Side-chain variants of a nanobody against a Paenibacillus LexA-type protein

The target was a LexA repressor DNA-binding domain-containing protein from Paenibacillus: MTTKSIADKPLSRRQQEVYDFIADFIDSKGYGPSIREIADAFMFESPSSAFSHVDMLIRKGYLNHKAGGVRTLSLTDKSGRRIAMVSQAGVMEWIAQQSNQHAKDAAVYALLTDLQDGIQTGRIC

The starting binder was a 115-residue nanobody: QLQLVESGGGLVQAGGSMRLSCAASRNVEGFTMGWHRQAPGKQRELVAKGQSDRTKYADSVKGRFTISRDNTKNTVYLQMNSLKVEDTAVYYCAAGKYATGLPYWGQGTQVTVSS

Predicted starting complex, target first:
């Protein structure tokens, strides 16, 4: 006999709508929405309504949350909507390889090293 | 994918009433629908928005303006009563899936309130 956990239960229609908002927000902004932003998106009168929906999505395994932080919501793999990310280290390695390959082209080399500096210093994010 | 067309604007005397209409190109049941306005030299501001049975109004228009909709006609209304000169602006209809970040906008209709 198996007992059905909260993680096995499907999303309600409202829970799905809240999840979709959070996923769309992360897709567009690159970070998770605050509880206030969720409440505003659904015109909830109270942040507690937004928090309750987020808590249930975490319990059902759709979201991760880092305690004590702001904007720490992220998607899990459960829905297949997790955003693919390009690592900064991978990008920097690729730029270094291109710089070496084009070392004799001064304009290309200067552009690539400027790009590398922009990423490293946070002028490009 | 969604076009919004405002109508009903024009010239009205202070203290008067006017109803704006916003025709949507398709069914907007379940959408957040809203009205914003922009007076000359000012930032665009929310006037009213509604999603399902929830509504929100700017403090400056509460009790004077009413947002409503007729889903059978894909039309959203703004009833404006007790109009003041400071209500003079271009009024825009807006729509979106969520109450924030409304992506669909009409081209606007001018409302001019004379003293």
């Amino acid at each position: 006999m198996t007992t059905k956990s909260i993680a096995d239960k499907p999303l309600s229609r409202r829970q799905q709508e809240v999840y979709d908002f959070i996923a769309d927000f992360i897709d567009s902004k690159g970070y998770g929405p605050s509880i206030r932003e969720i409440a505003d998106a659904f015109m909830f009168e109270s942040p507690s309504s937004a928090f309750s929906h987020v808590d249930m999505l975490i319990r059902k395994g759709y979201l991760n949350h880092k305690a004590g932080g702001v904007r720490t919501l992220s998607l899990t793999d459960k829905s297949g909507r997790r955003i693919a990310m390009v690592s900064q280290a991978g990008v920097m390695e690729w730029i270094a390889q291109q710089s070496n390959q084009h070392a004799k082209d001064a304009a290309v080399y200067a552009l690539l090293t400027d790009l590398q500096d922009g990423i490293q210093t946070g002028r490009i994010c | 994918q969604l076009q919004l067309v405002e109508s009903g604007g024009g010239l009205v005397q202070a203290g008067g009433s006017m109803r704006l209409s916003c025709a949507a190109s398709r069914n907007v049941e379940g959408f957040t629908m809203g009205w914003h306005r922009q007076a000359p030299g000012k930032q665009r501001e929310l006037v009213a928005k509604g999603q399902s049975d929830r509504t929100k109004y700017a403090d400056s228009v509460k009790g004077r303006f009413t947002i409503s909709r007729d889903n059978t006609k894909n039309t959203v209304y703004l009833q404006m009563n007790s109009l003041k000169v400071e209500d003079t602006a271009v009024y825009y209809c807006a729509a979106g899936k969520y109450a924030t970040g409304l992506p669909y906008w009409g081209q606007g209709t001018q409302v001019t309130v004379s003293s």

The site comprised the target's helical residues Arg13, Arg14, Glu17, Asp20, Phe21, Asp24, Asp40, Ala41 and Phe42, plus loop residues Met43 and Phe44. The binder's CDR3 met it through Tyr98, Ala99 and Thr100, while Lys49 and Arg54 in CDR2 rested against target Met43. Numbering is sequential along each chain, not an antibody scheme.

All structures and binding changes here were predicted computationally, not measured. Each round mutated the best design so far, called the reference, and only a higher-ranking variant replaced it.

Round 1 combined Y98I and T100M in CDR3 and ranked far lower. Tyr98 had lain against target Phe21, Ala41 and Phe42, hydrogen bonding to Asp24 and the Phe21 backbone, while Thr100 had touched target Asp40 and Ala41. The variant could not be placed reliably. Losing the tyrosine's ring and hydroxyl was a plausible cause, though the methionine may have contributed.

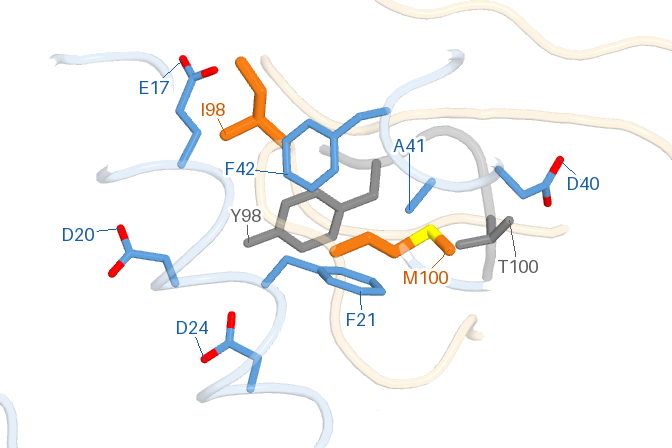
Y98I and T100M near target Phe21, Asp24 and Ala41, with old side chains gray, new ones orange and target residues blue. These views use one predicted model apiece and draw its polar contacts as dashes; the description keeps to bonds found in a majority of the models.

Round 2, A99G with T100F, was predicted to be severely damaging. Ala99 had contacted target Ala41 and Met43 and shared a backbone hydrogen bond with Ala41. No dependable binding mode remained, perhaps because glycine loosened the loop or phenylalanine was too large for the threonine's place.

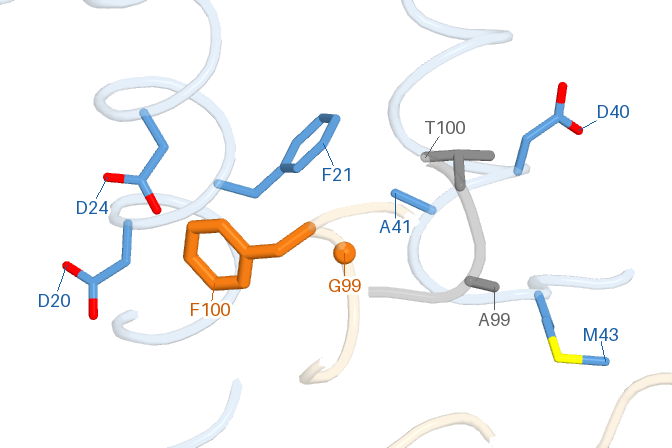
A99G and T100F overlaid on the earlier pose, near target Asp40, Ala41 and Met43.

In round 3, G30H in CDR1 and R54K in CDR2 ranked higher and were carried forward. Gly30 had lacked a steady partner, whereas His30 leaned on target Arg13 and hydrogen bonded to it. Lys54 kept the contact with target Met43 without the arginine's close approach to the positive Arg14. Binder Gln51 also gained hydrogen bonds to target Arg14 and the Ala41 backbone. Added contact and reduced repulsion could both have helped.

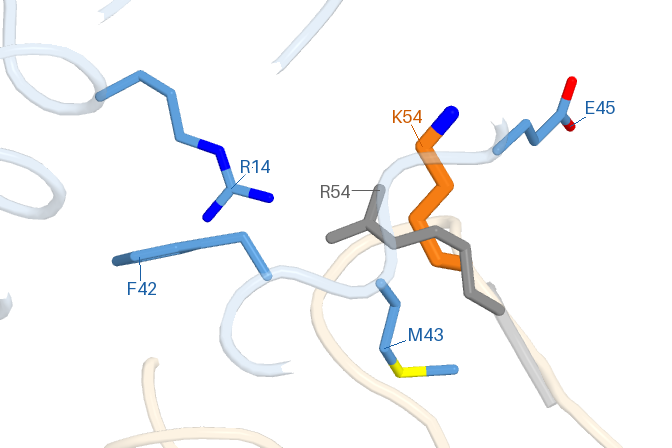
R54K beside target Arg14, Phe42 and Met43.

Round 4 introduced G50Q in CDR2 and G101N in CDR3, a pair predicted to be advantageous, and both joined the reference. Position 50 only grazed target Met43 before and after, and position 101 had no lasting contact either way. Binder Thr100 picked up packing against target Ala41, also seen in the starting design. These contacts did little to explain the gain.

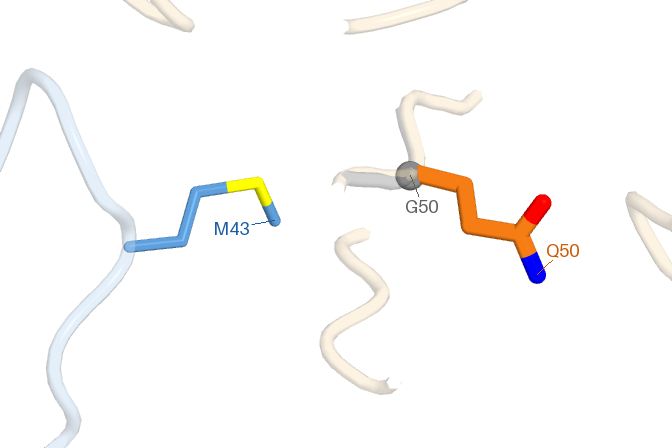
G50Q beside target Met43.

Y98L, alone in round 5, ranked far lower. Leucine still reached target Phe21 and Phe42, but lost Ala41 and the hydrogen bonds to Asp24 and the Phe21 backbone. Hydrophobic contact alone was apparently not enough here.

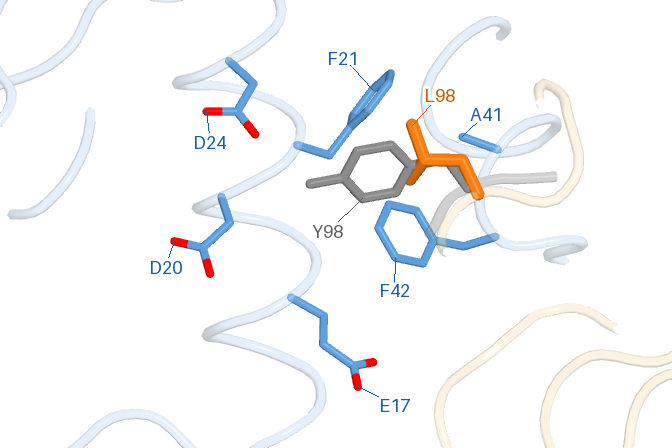
Y98L among target Phe21, Asp24, Ala41 and Phe42.

Round 6 made the CDR2 mutation S52Y, which ranked higher and became the reference. Serine had made no consistent contact, while tyrosine lay against target Arg14 and Glu17 and hydrogen bonded to Glu17. Its length probably bridged a gap, letting the ring cover the nonpolar stems of those charged side chains while offering a polar tip.

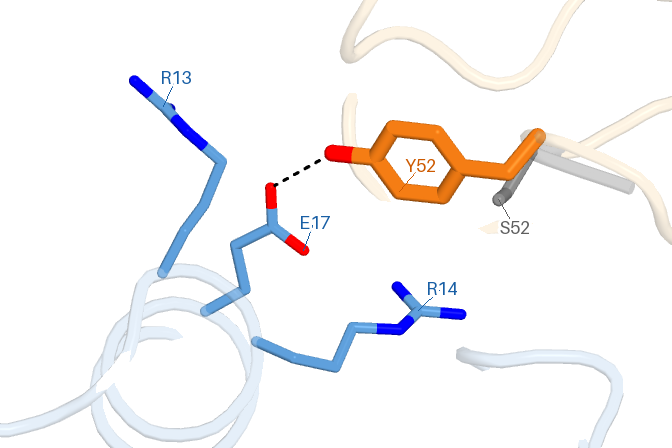
S52Y near target Arg13, Arg14 and Glu17.

T100P, in round 7, was predicted to be highly damaging. Thr100's packing against target Asp40 and Ala41 gave way to an uncertain pose. Proline restricts the backbone and lacks an amide hydrogen, so it may have distorted CDR3 beside the main-chain bond made by binder Ala99.

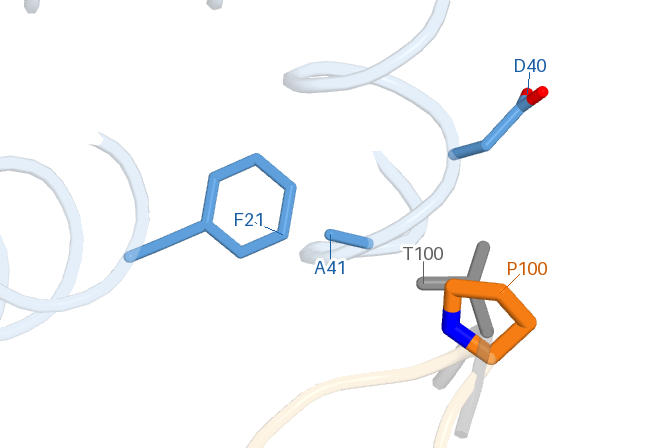
T100P overlaid on the earlier pose, near target Phe21, Asp40 and Ala41.

Round 8 paired Q51W with K54Y and fell far below the reference. Gln51 had hydrogen bonded to target Arg14 and Ala41 and touched Phe42, while Lys54 had rested on target Met43. No convincing complex emerged. The bulky rings may have fitted poorly where flexible, polar side chains had been.

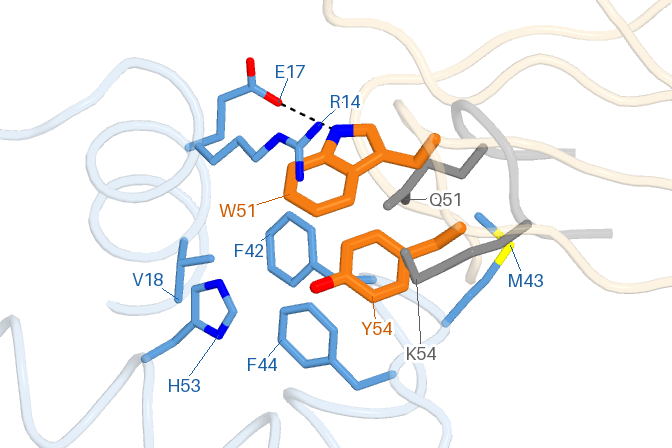
Q51W and K54Y near target Arg14, Phe42 and Met43.

Q51Y and K56Y, in round 9, also ranked far lower, with no reliable pose. Binder Lys56 had merely brushed target Met43, so losing the Gln51 hydrogen bonds seemed the likelier cause, although neither mutation was tested alone.

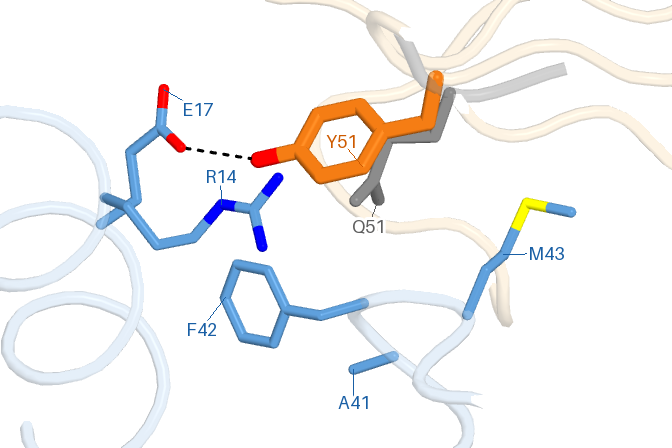
Q51Y near target Arg14, Ala41 and Phe42.

For round 10, Y52F with K54I, the prediction was heavy damage. Phe52 still lay against target Arg14 and Glu17, and Ile54 against target Met43, but the hydrogen bond to Glu17 was gone. That suggested a role for the tyrosine hydroxyl, though replacing lysine with a branched, uncharged residue could also have been costly.

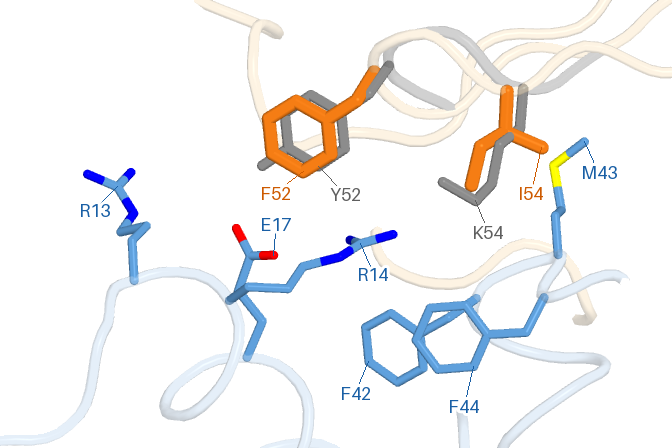
Y52F and K54I near target Arg14, Glu17 and Met43.

Round 11 restored two starting residues through H30G and K54R, and ranked lower. His30's packing against target Arg13 was lost, with glycine only skimming Glu17. Arg54 touched target Met43 and Phe44 but again sat near the like-charged Arg14. This agreed with round 3, still without separating the two positions.

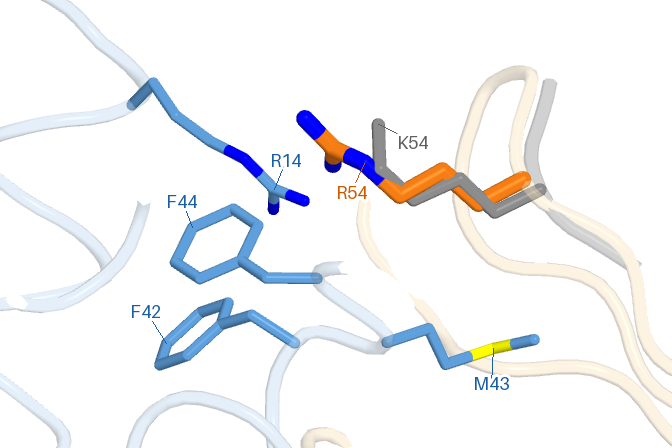
K54R near target Arg14, Met43 and Phe44.

In round 12, K49F by itself was predicted to be strongly damaging. Lys49 had rested against target Met43, and with phenylalanine the binder found no well-defined placement. Aromatic rings often suit methionine, so this position presumably depended on lysine's slim shape, flexibility or charge.

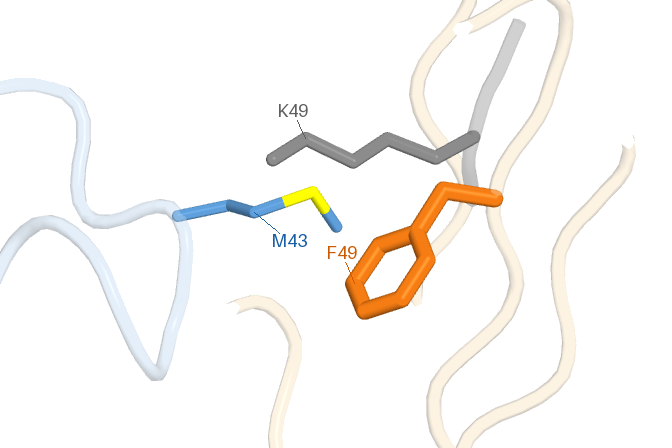
K49F beside target Met43.

H30G and A99P together ranked far lower in round 13, and the pose became uncertain. Proline cannot donate a backbone hydrogen bond and may have disrupted Ala99's pairing with target Ala41. Removing His30 from target Arg13 could have added to the loss.

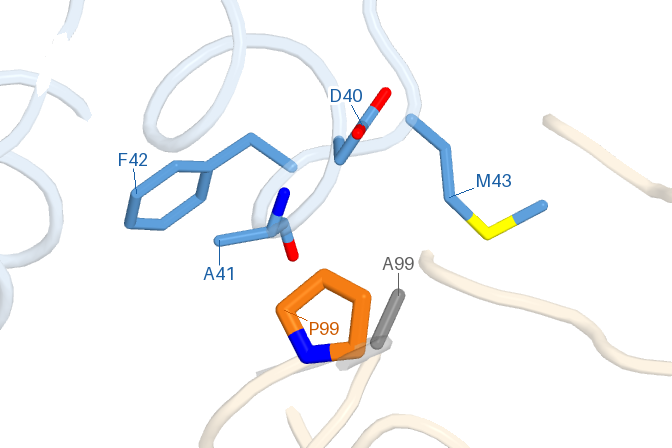
A99P overlaid on the earlier pose, near target Ala41 and Met43.

Round 14 tried Q51R and Y52D, which ranked lower. Salt bridges appeared from binder Arg51, Asp52 and Lys54 to target Glu17, Arg14 and Glu45, respectively. However, Arg51 sat near the target's positive Arg14, and the Gln51 hydrogen bonds and Tyr52 packing were lost. The new charge pairs apparently did not compensate.

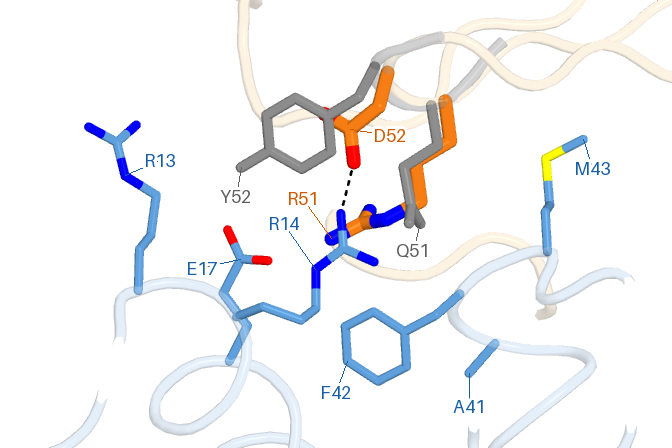
Q51R and Y52D near target Arg14, Glu17 and Phe42.

Y52R with T55D, in round 15, was predicted to be damaging. Arg52 formed a salt bridge with target Glu17 but lay against Arg14, where repulsion may have offset it. Position 55 stayed marginal to target Met43, and binder Lys54 gained a salt bridge to target Glu45. Neutral tyrosine seemed better suited to a spot between opposite charges.

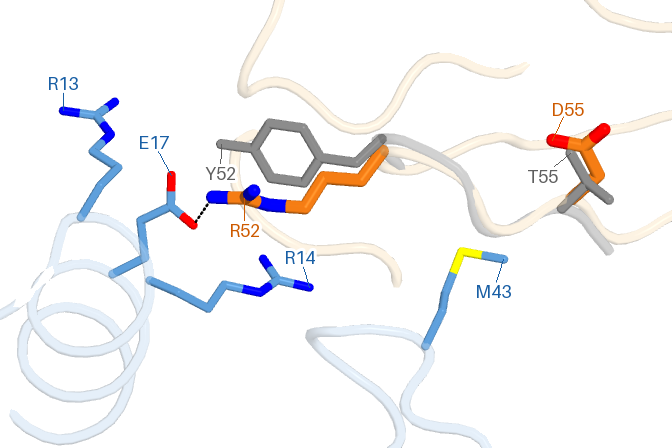
Y52R and T55D near target Arg14, Glu17 and Met43.

Round 16 combined H30N and Y98F and ranked far lower. Asn30 lost the contact with target Arg13 and scarcely reached Glu17. Phe98 kept the packing against target Phe21, Ala41 and Phe42 but made no hydrogen bonds. Alongside Y98L, this pointed to the hydroxyl, though H30N could have shared responsibility.

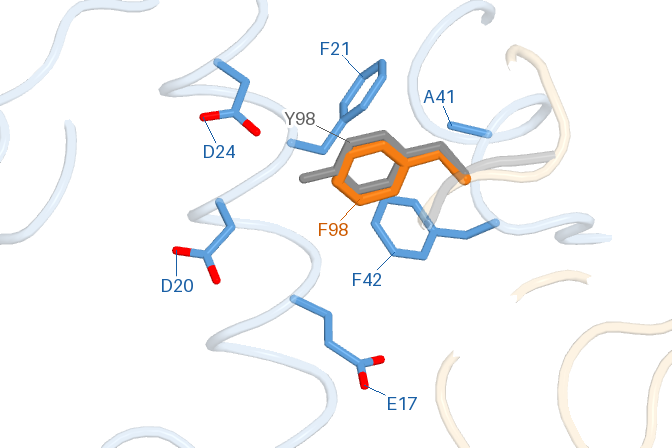
Y98F among target Phe21, Asp24, Ala41 and Phe42.

The best design overall came from round 6, carried G30H, G50Q, S52Y, R54K and G101N, and ranked far above the start with a confidently predicted interface: QLQLVESGGGLVQAGGSMRLSCAASRNVEHFTMGWHRQAPGKQRELVAKQQYDKTKYADSVKGRFTISRDNTKNTVYLQMNSLKVEDTAVYYCAAGKYATNLPYWGQGTQVTVSS

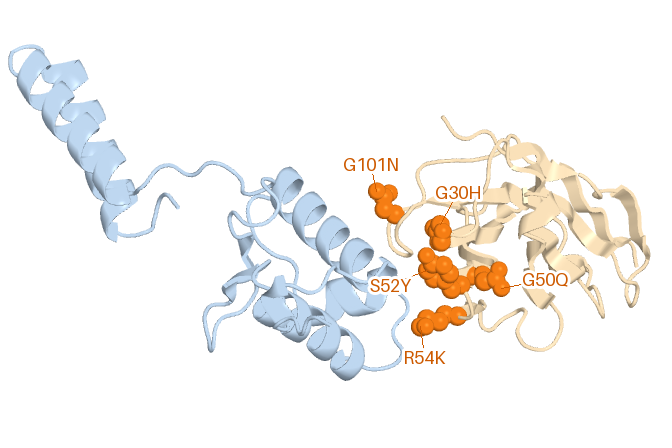
The whole final complex, with the target pale blue, the binder pale orange and side chains that differ from the start as orange spheres.

For this target, the predictions favored a CDR3 anchored by Tyr98, with its ring against target Phe21, Ala41 and Phe42 and its hydroxyl available for hydrogen bonds around Asp24. Beside it, they favored compact Ala99 and Thr100 along target Asp40, Ala41 and Met43. In CDR2, they preferred neutral hydrogen-bonding side chains, Gln51 and Tyr52, facing the target's Arg14 and Glu17 patch, with flexible Lys49 and Lys54 against target Met43. His30 extended the interface to target Arg13. The evidence was clearest at binder positions 49, 52, 98 and 100, which were mutated alone.

The predictions disfavored variants that removed either tyrosine's hydroxyl, put proline at 99 or 100, placed aromatic rings at 49 or 51, or brought arginine close to target Arg14, even when new salt bridges formed.